The target is the bacterial toxin YoeB.

Target sequence: MKIAFTELSWHDYLWFQQNDKKLLKRINLLIKAIARDPFDGIGKPEPLKANLSGYWSRRINSEHRLVYTIADRDLLIISCRFHYQR

Starting minibinder sequence: GSKKKIYYLYESDKDADVNDPDELLELLSEAYEEFEKLYKEGKLDTEKGKGQKPEEFSSLSSEVLDDGKPVITFLFKKVGKKTLVLTIVEE

Backbone model:
Amino acid sequence: MKIAFTELSWHDYLWFQQNDKKLLKRINLLIKAIARDPFDGIGKPEPLKANLSGYWSRRINSEHRLVYTIADRDLLIISCRFHYQR
Amino acid sequence: GSKKKIYYLYESDKDADVNDPDELLELLSEAYEEFEKLYKEGKLDTEKGKGQKPEEFSSLSSEVLDDGKPVITFLFKKVGKKTLVLTIVEE
């Protein structure tokens, strides 16, 4: 299995590394939960619609969402900072 | 393909479960922080990393993609109670 980041989501991930390690640990737990079950678990997983169809969201906190997609057990993190737009 | 790769070996005393994504992600964060610090200071040592055989590392891995192509790869290996992180950066 691979856990992949885009350059954008990697930049966001490093921002948490530098600015809020508690939220970084939360992101890591969400990724673990996605790896076990992409569609159920912590963070209120929700399928996204319209131009984000095929992506999912889980709640990091009130401000931030983890946006991801899964293909053949490989996980791609699209965003981990700020809200997605629907 | 890429002709220039940077290899960095991070040797952790942490006995991490290389099949547990949150333990691996925490460890890669530590390794990348050290890599970035050493790179910016011009103190990066790539000889230990170049001596590694990537195929001997764990099946769980992490990547950073640019337009679908890996530009950073993180590989993990247990050696006794230590965990190694191999960071491979494409230039």

All structures here are computed, so every effect on binding is a prediction rather than a measurement.

The first variant carries D20M, and predicted binding is much weaker than for the starting design, which serves as our reference. In the reference, binder Asp20 sits in a loop, where it lies against target Lys32 and forms a salt bridge with it. Methionine cannot supply that negative charge, which may explain the loss, although the variant cannot be placed reliably enough to read its contacts.

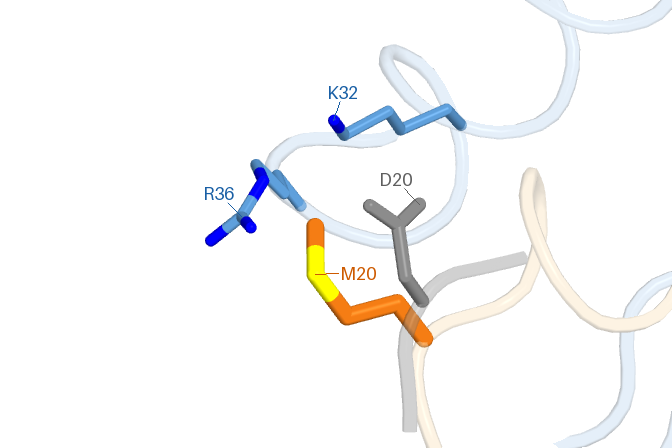
Close-up of D20M with target Lys32 and Arg36, showing the old side chain in gray, the new one in orange and target residues in blue. Here and below, any dashes link polar atoms that lie close in one sampled model; a bond that most other predictions lack is treated as absent in the text.

L25W+E33L+S62L is predicted to destabilize the complex severely. In the reference, Leu25 on the binder's first helix nestles among target Ile3, Phe5, Asn28 and Ile31. Binder Glu33, on the same helix, hydrogen-bonds to target Gln17, and binder Ser62, on the second strand, bonds to the backbone of target Ile3. Tryptophan may be too bulky for its site, and neither leucine side chain can hydrogen-bond, but with three edits and no dependable model of the complex we cannot assign the blame.

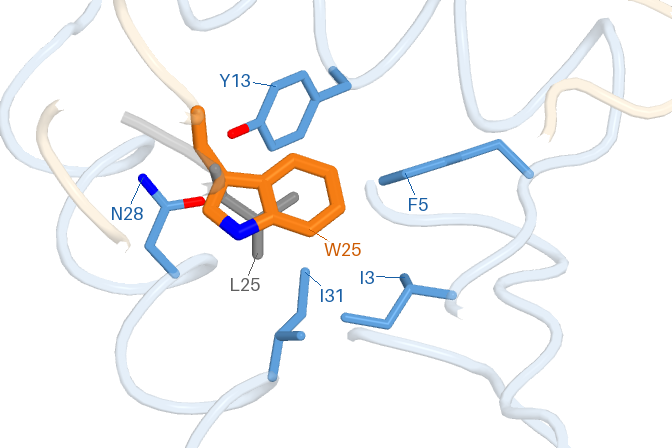
The L25W edit with target Ile3, Phe5, Tyr13, Asn28 and Ile31.

L60I is expected to reduce affinity sharply. Leu60, on the binder's second strand, rests against target Met1 and Ile3, whereas isoleucine only grazes Met1. The two side chains are alike in size and hydrophobicity, so shape is the likely issue: branching closer to the backbone seems to spoil the fit.

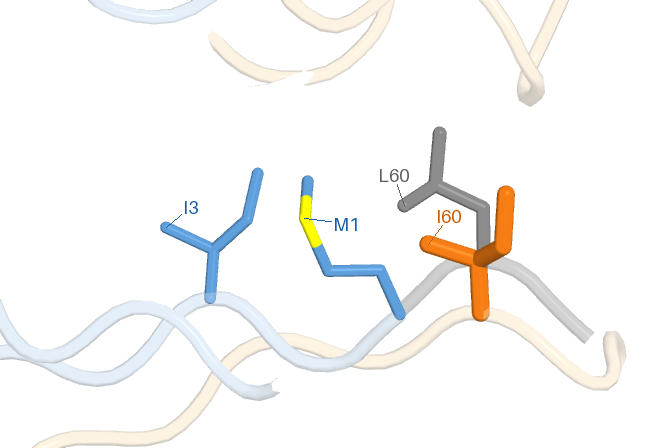
L60I beside target Met1 and Ile3.

With P21Y+L25Q+S62Y, predicted binding is far weaker. Binder Pro21, early in the first helix, contacts target Lys32 in the reference. The variant puts large rings there and at binder position 62, and brings a polar amide into the mostly hydrophobic site of binder Leu25. Any of these could hurt, and the binder's placement is too uncertain to say more.

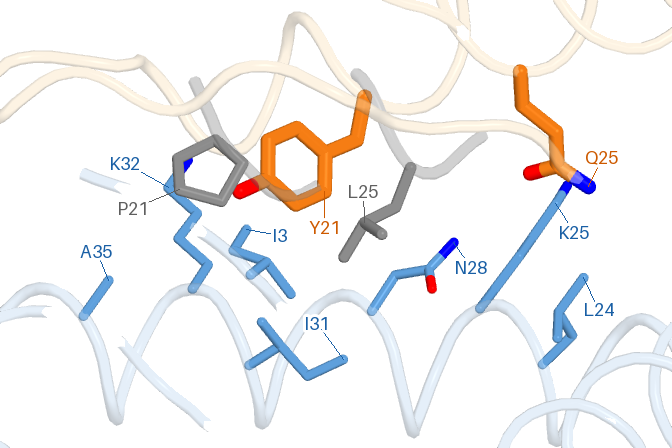
L25Q and P21Y, with the variant laid onto the reference pose, near target Ile3, Asn28, Ile31 and Lys32.

F74H is predicted to destabilize the complex greatly. Phe74 reaches from the binder's third strand to target Trp10, while histidine keeps no lasting contact with the target. A smaller, more polar ring is probably a poor cover for the broad face of that tryptophan.

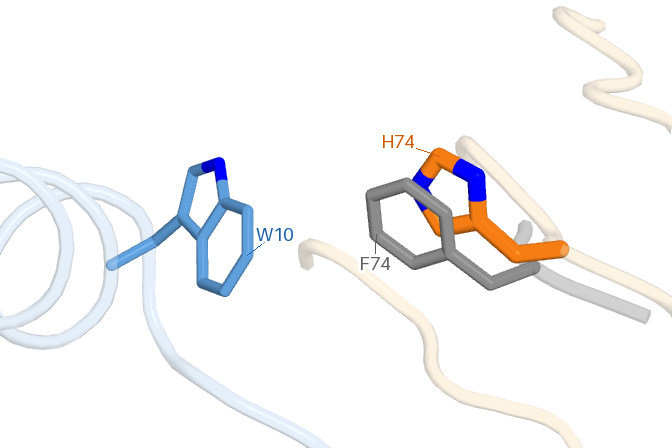
F74H next to target Trp10.

For V71R, the expected result is a large reduction in affinity. Val71, also on the binder's third strand, only brushes target Glu7, and arginine finds no steady partner despite its opposite charge. Elsewhere, binder Asp20 loses its packing against target Lys32, binder Leu60 leaves target Met1, and binder Ser61 loses its backbone hydrogen bond to target Ile3. This suggests that the valine helps hold other binder residues in position.

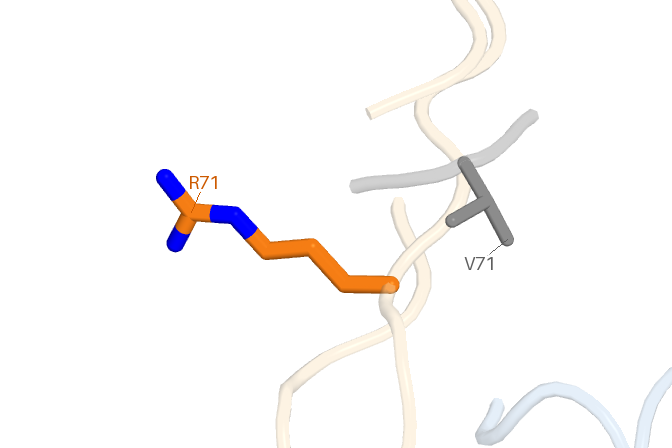
V71R, with the old binder laid onto the new pose and no target residue near enough to draw.

Y32M makes predicted binding much weaker. Tyr32, on the binder's first helix, lies against Trp10 and Leu14 of a target helix. The methionine variant gives no trustworthy arrangement to inspect, but a flexible chain plausibly cannot replace a flat ring on this hydrophobic patch.

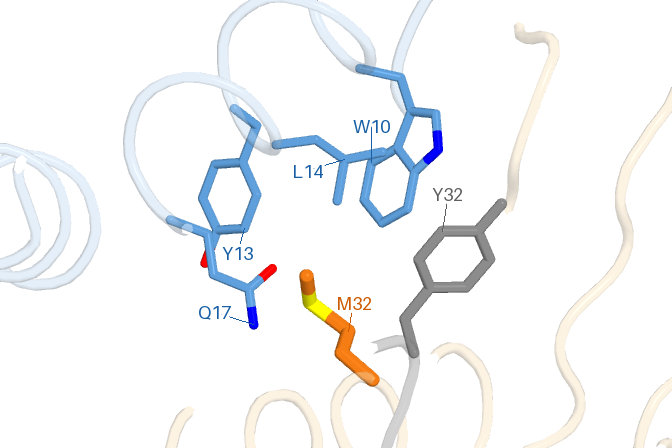
Y32M with target Trp10, Tyr13, Leu14 and Gln17.

S29L+S59D+D66K is predicted to stabilize the complex, and it becomes the reference. On the binder's first helix, position 29 trades a hydrogen bond to target Gln17 for packing against target Tyr13, Gln17 and Leu24. On the second strand, Lys66 keeps the contact that Asp66 makes with target Glu7, without placing two negative charges together. Binder loop residue 59 just skims target Met1 both before and after. Broader packing and relief of repulsion are both reasonable explanations, but this variant does not separate the edits.

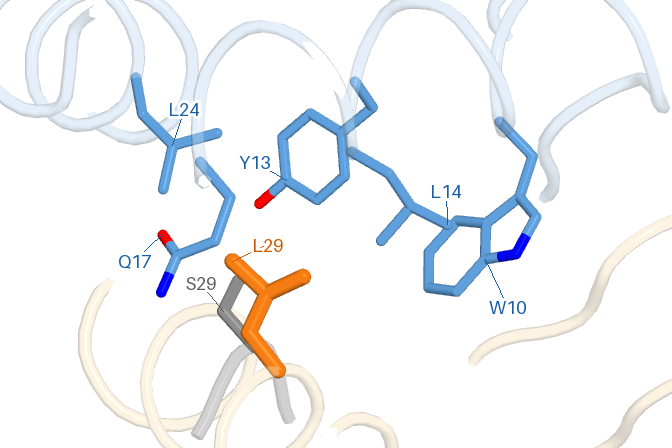
The S29L edit among target Trp10, Tyr13, Leu14, Gln17 and Leu24.

On this new background, L25E is expected to reduce affinity substantially. Binder Glu25 still meets target Asn28 and Ile31 but loses the leucine's contact with Phe5, and the hydrogen bond from binder Ser62 to the target backbone also disappears. Here position 25 changes alone, and the likely cost is burying a charge on a largely nonpolar surface.

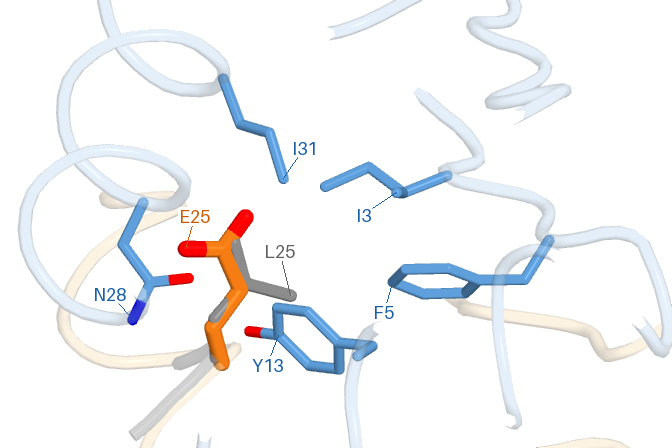
L25E with target Ile3, Phe5, Tyr13, Asn28 and Ile31.

E33L leaves predicted binding about the same, so the reference keeps Glu33. Leucine leans on target Gln17 in place of hydrogen-bonding to it. Meanwhile binder Asp22 gains a salt bridge with target Lys32, and binder Leu29 loses touch with target Leu24. The hydrogen bond appears dispensable, or else these shifts offset one another.

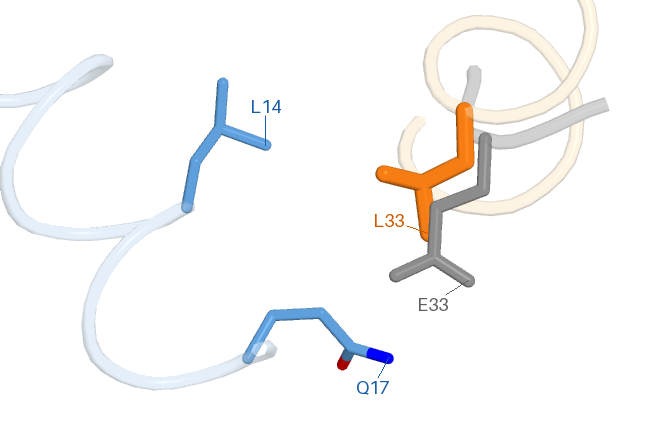
E33L beside target Leu14 and Gln17.

K66R is predicted neither to stabilize nor to destabilize the complex appreciably, and Lys66 stays. Arginine retains the contact with target Glu7 and adds a salt bridge. A charge pair must compete with water, which may be why this one brings no clear gain over a residue that is already positive.

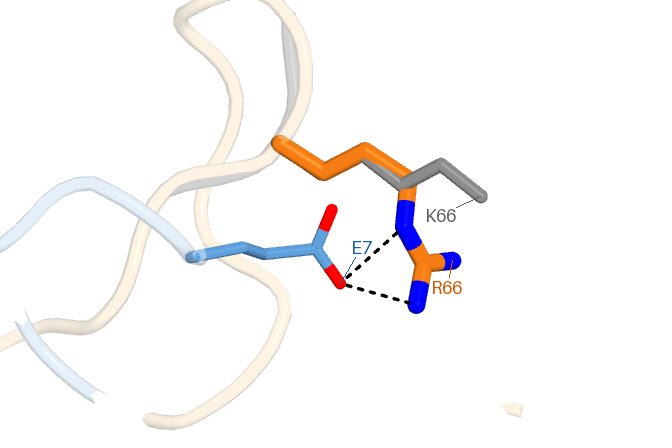
K66R with target Glu7.

With D22A, predicted binding is stronger, and the edit is carried into the reference. Asp22, on the binder's first helix, makes only glancing contact with the target's Asn28, Leu29 and Lys32, whereas alanine settles against Asn28 and Lys32. Binder Asp59 also gains a backbone hydrogen bond with target Met1, while binder Val64 loses contact with target Glu7. Alanine favors a helix and has no charge to desolvate, so it may let the two surfaces meet more closely.

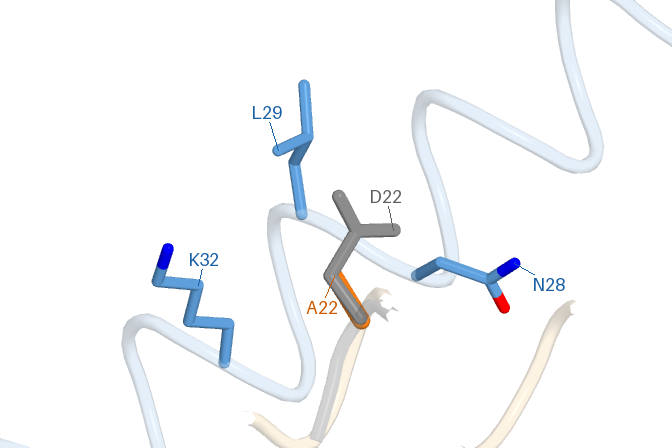
D22A facing target Asn28, Leu29 and Lys32.

L29P has little effect on expected affinity and is not kept. Binder Pro29 contacts target Tyr13 and Gln17, with Leu14 taking the place of Leu24. The backbone of binder Leu25 gains a hydrogen bond to target Tyr13, and binder Val64 returns to target Glu7. Against that, binder Pro21, Glu33 and Leu60 lose interactions with target Ile3, Gln17 and Met1, respectively. Proline usually strains a helix, but here the gains and losses seem to balance.

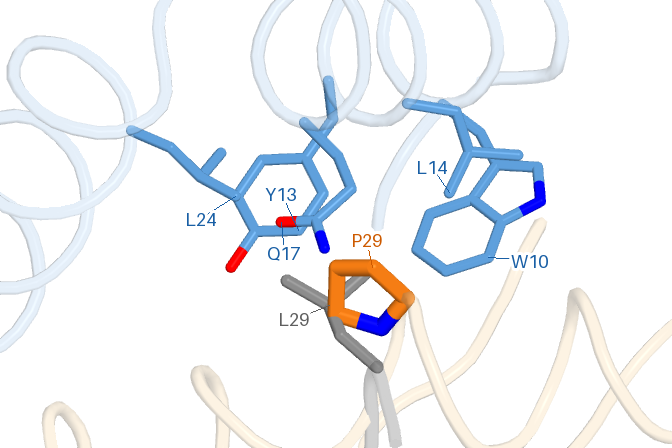
L29P among target Trp10, Tyr13, Leu14, Gln17 and Leu24.

For E26Q, predicted binding is essentially unchanged, and the reference stands. Glu26, on the binder's first helix, is only just within reach of target Lys25 and Asn28, while glutamine makes a hydrogen bond to Asn28. That bond may be worth little more than the bonds to water it replaces.

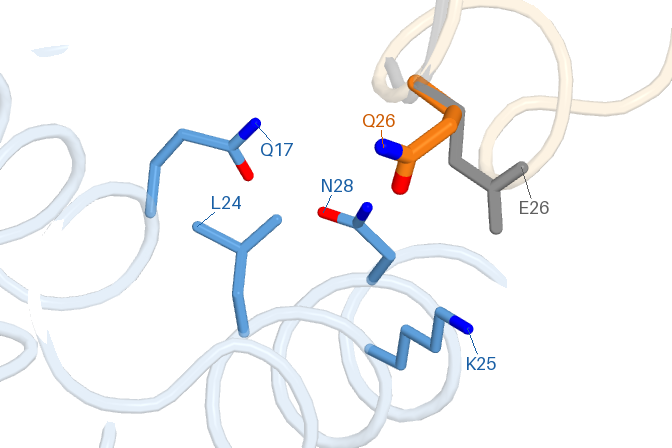
E26Q with target Gln17, Leu24, Lys25 and Asn28.

V64M is predicted to destabilize the complex. Val64, on the binder's second strand, sits against target Trp10. With methionine the binder is modeled in a different pose, and the side chain instead meets target Lys2, Ala4, Asp74, Leu75 and Leu76. The longer chain may not fit beside the tryptophan, and its new contacts belong to a less favorable arrangement.

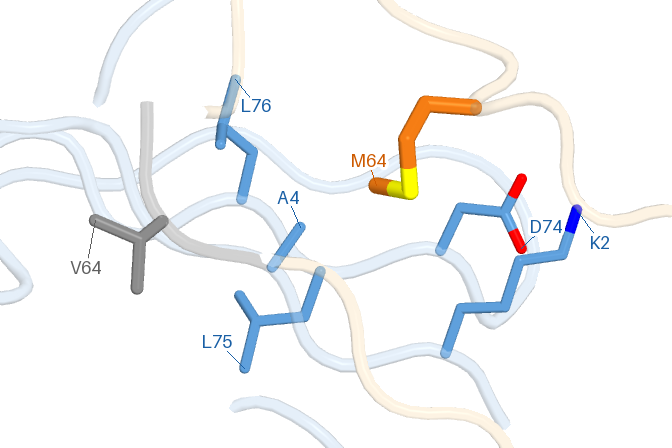
V64M, with the old binder laid onto the new pose, near target Lys2, Ala4, Asp74, Leu75 and Leu76.

L29V is expected to leave affinity much as it is, so the binder retains Leu29. Valine holds on to target Tyr13 and Gln17 but not Leu24, while binder Glu33 and Val64 gain packing against target Gln17 and Glu7, respectively. Together with the proline variant, this suggests that reaching target Leu24 is optional.

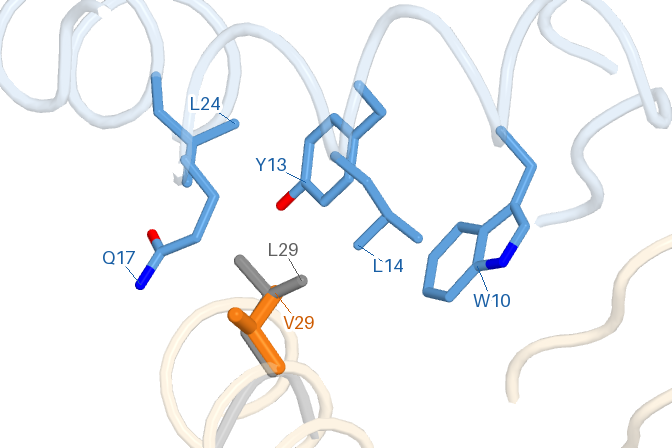
L29V with target Trp10, Tyr13, Leu14, Gln17 and Leu24.

E26S makes no real difference to predicted binding and is not carried forward. Binder Ser26 has only a faint contact with target Asn28. Since glutamate, glutamine and serine fare alike, this position probably contributes little to the interface.

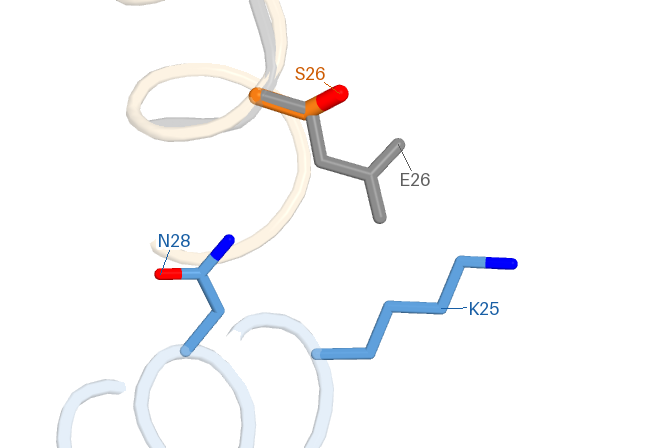
E26S beside target Lys25 and Asn28.

S61L is expected to reduce affinity greatly. Ser61, on the binder's second strand, pairs through backbone hydrogen bonds with target Met1 and Ile3. In the variant the binder adopts another pose, with Leu61 against target Ala4 and Asp74 and without those bonds. Leucine has the same backbone groups as serine, so its bulk presumably interferes with the original strand pairing.

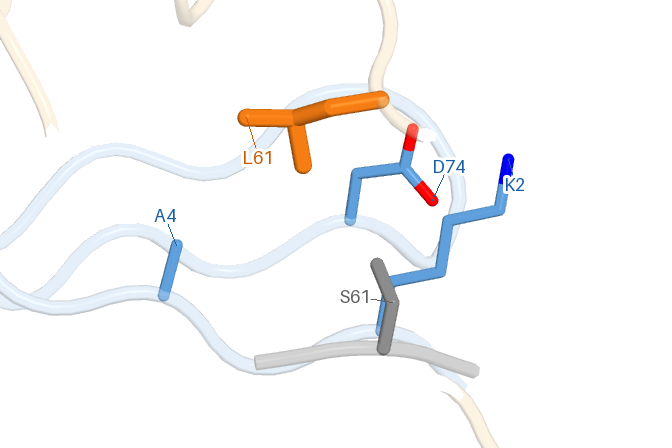
S61L, with the old binder laid onto the new pose, near target Lys2, Ala4 and Asp74.

The best design overall is therefore the reference carrying D22A+S29L+S59D+D66K. Its predicted binding is much stronger than that of the starting design, and its interface is modeled with confidence.

Final sequence: GSKKKIYYLYESDKDADVNDPAELLELLLEAYEEFEKLYKEGKLDTEKGKGQKPEEFSDLSSEVLKDGKPVITFLFKKVGKKTLVLTIVEE

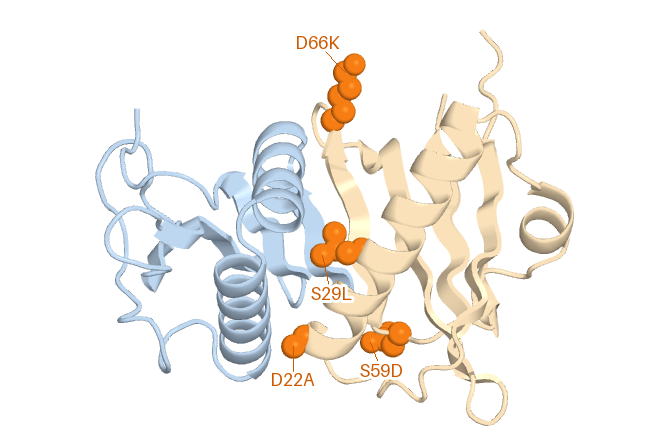
The whole final complex, with the target in pale blue, the binder in pale orange and the side chains that differ from the start as orange spheres.

Against YoeB, the predictions favor a binder that pairs one strand with the target's N-terminal strand and lays a helix across the neighboring helices. The backbones of binder Asp59, Ser61, Glu63 and Leu65 bond to target Met1, Ile3, Phe5 and Glu7, and Glu63 adds a salt bridge to target Lys2. Along this binder strand, the preferred side chains are leucine at 60, a small serine at 61 and a compact valine at 64. Lysine and arginine serve about equally at 66, opposite target Glu7.

The models also favor aromatic Tyr32 and Phe74 on the binder, which join its Leu28 and Val64 around target Trp10, and a leucine at binder position 25 against target Phe5 and Ile31. Near target Lys32, they prefer aspartate at binder position 20 but alanine at 22. Binder position 29 accepts several nonpolar side chains, and positions 26 and 33 tolerate the substitutions tried. The binder changes they disfavor are a negative charge at 25, loss of the acid at 20, smaller replacements for the rings at 32 and 74, altered branching at 60, larger side chains at 61 or 64, and arginine at 71.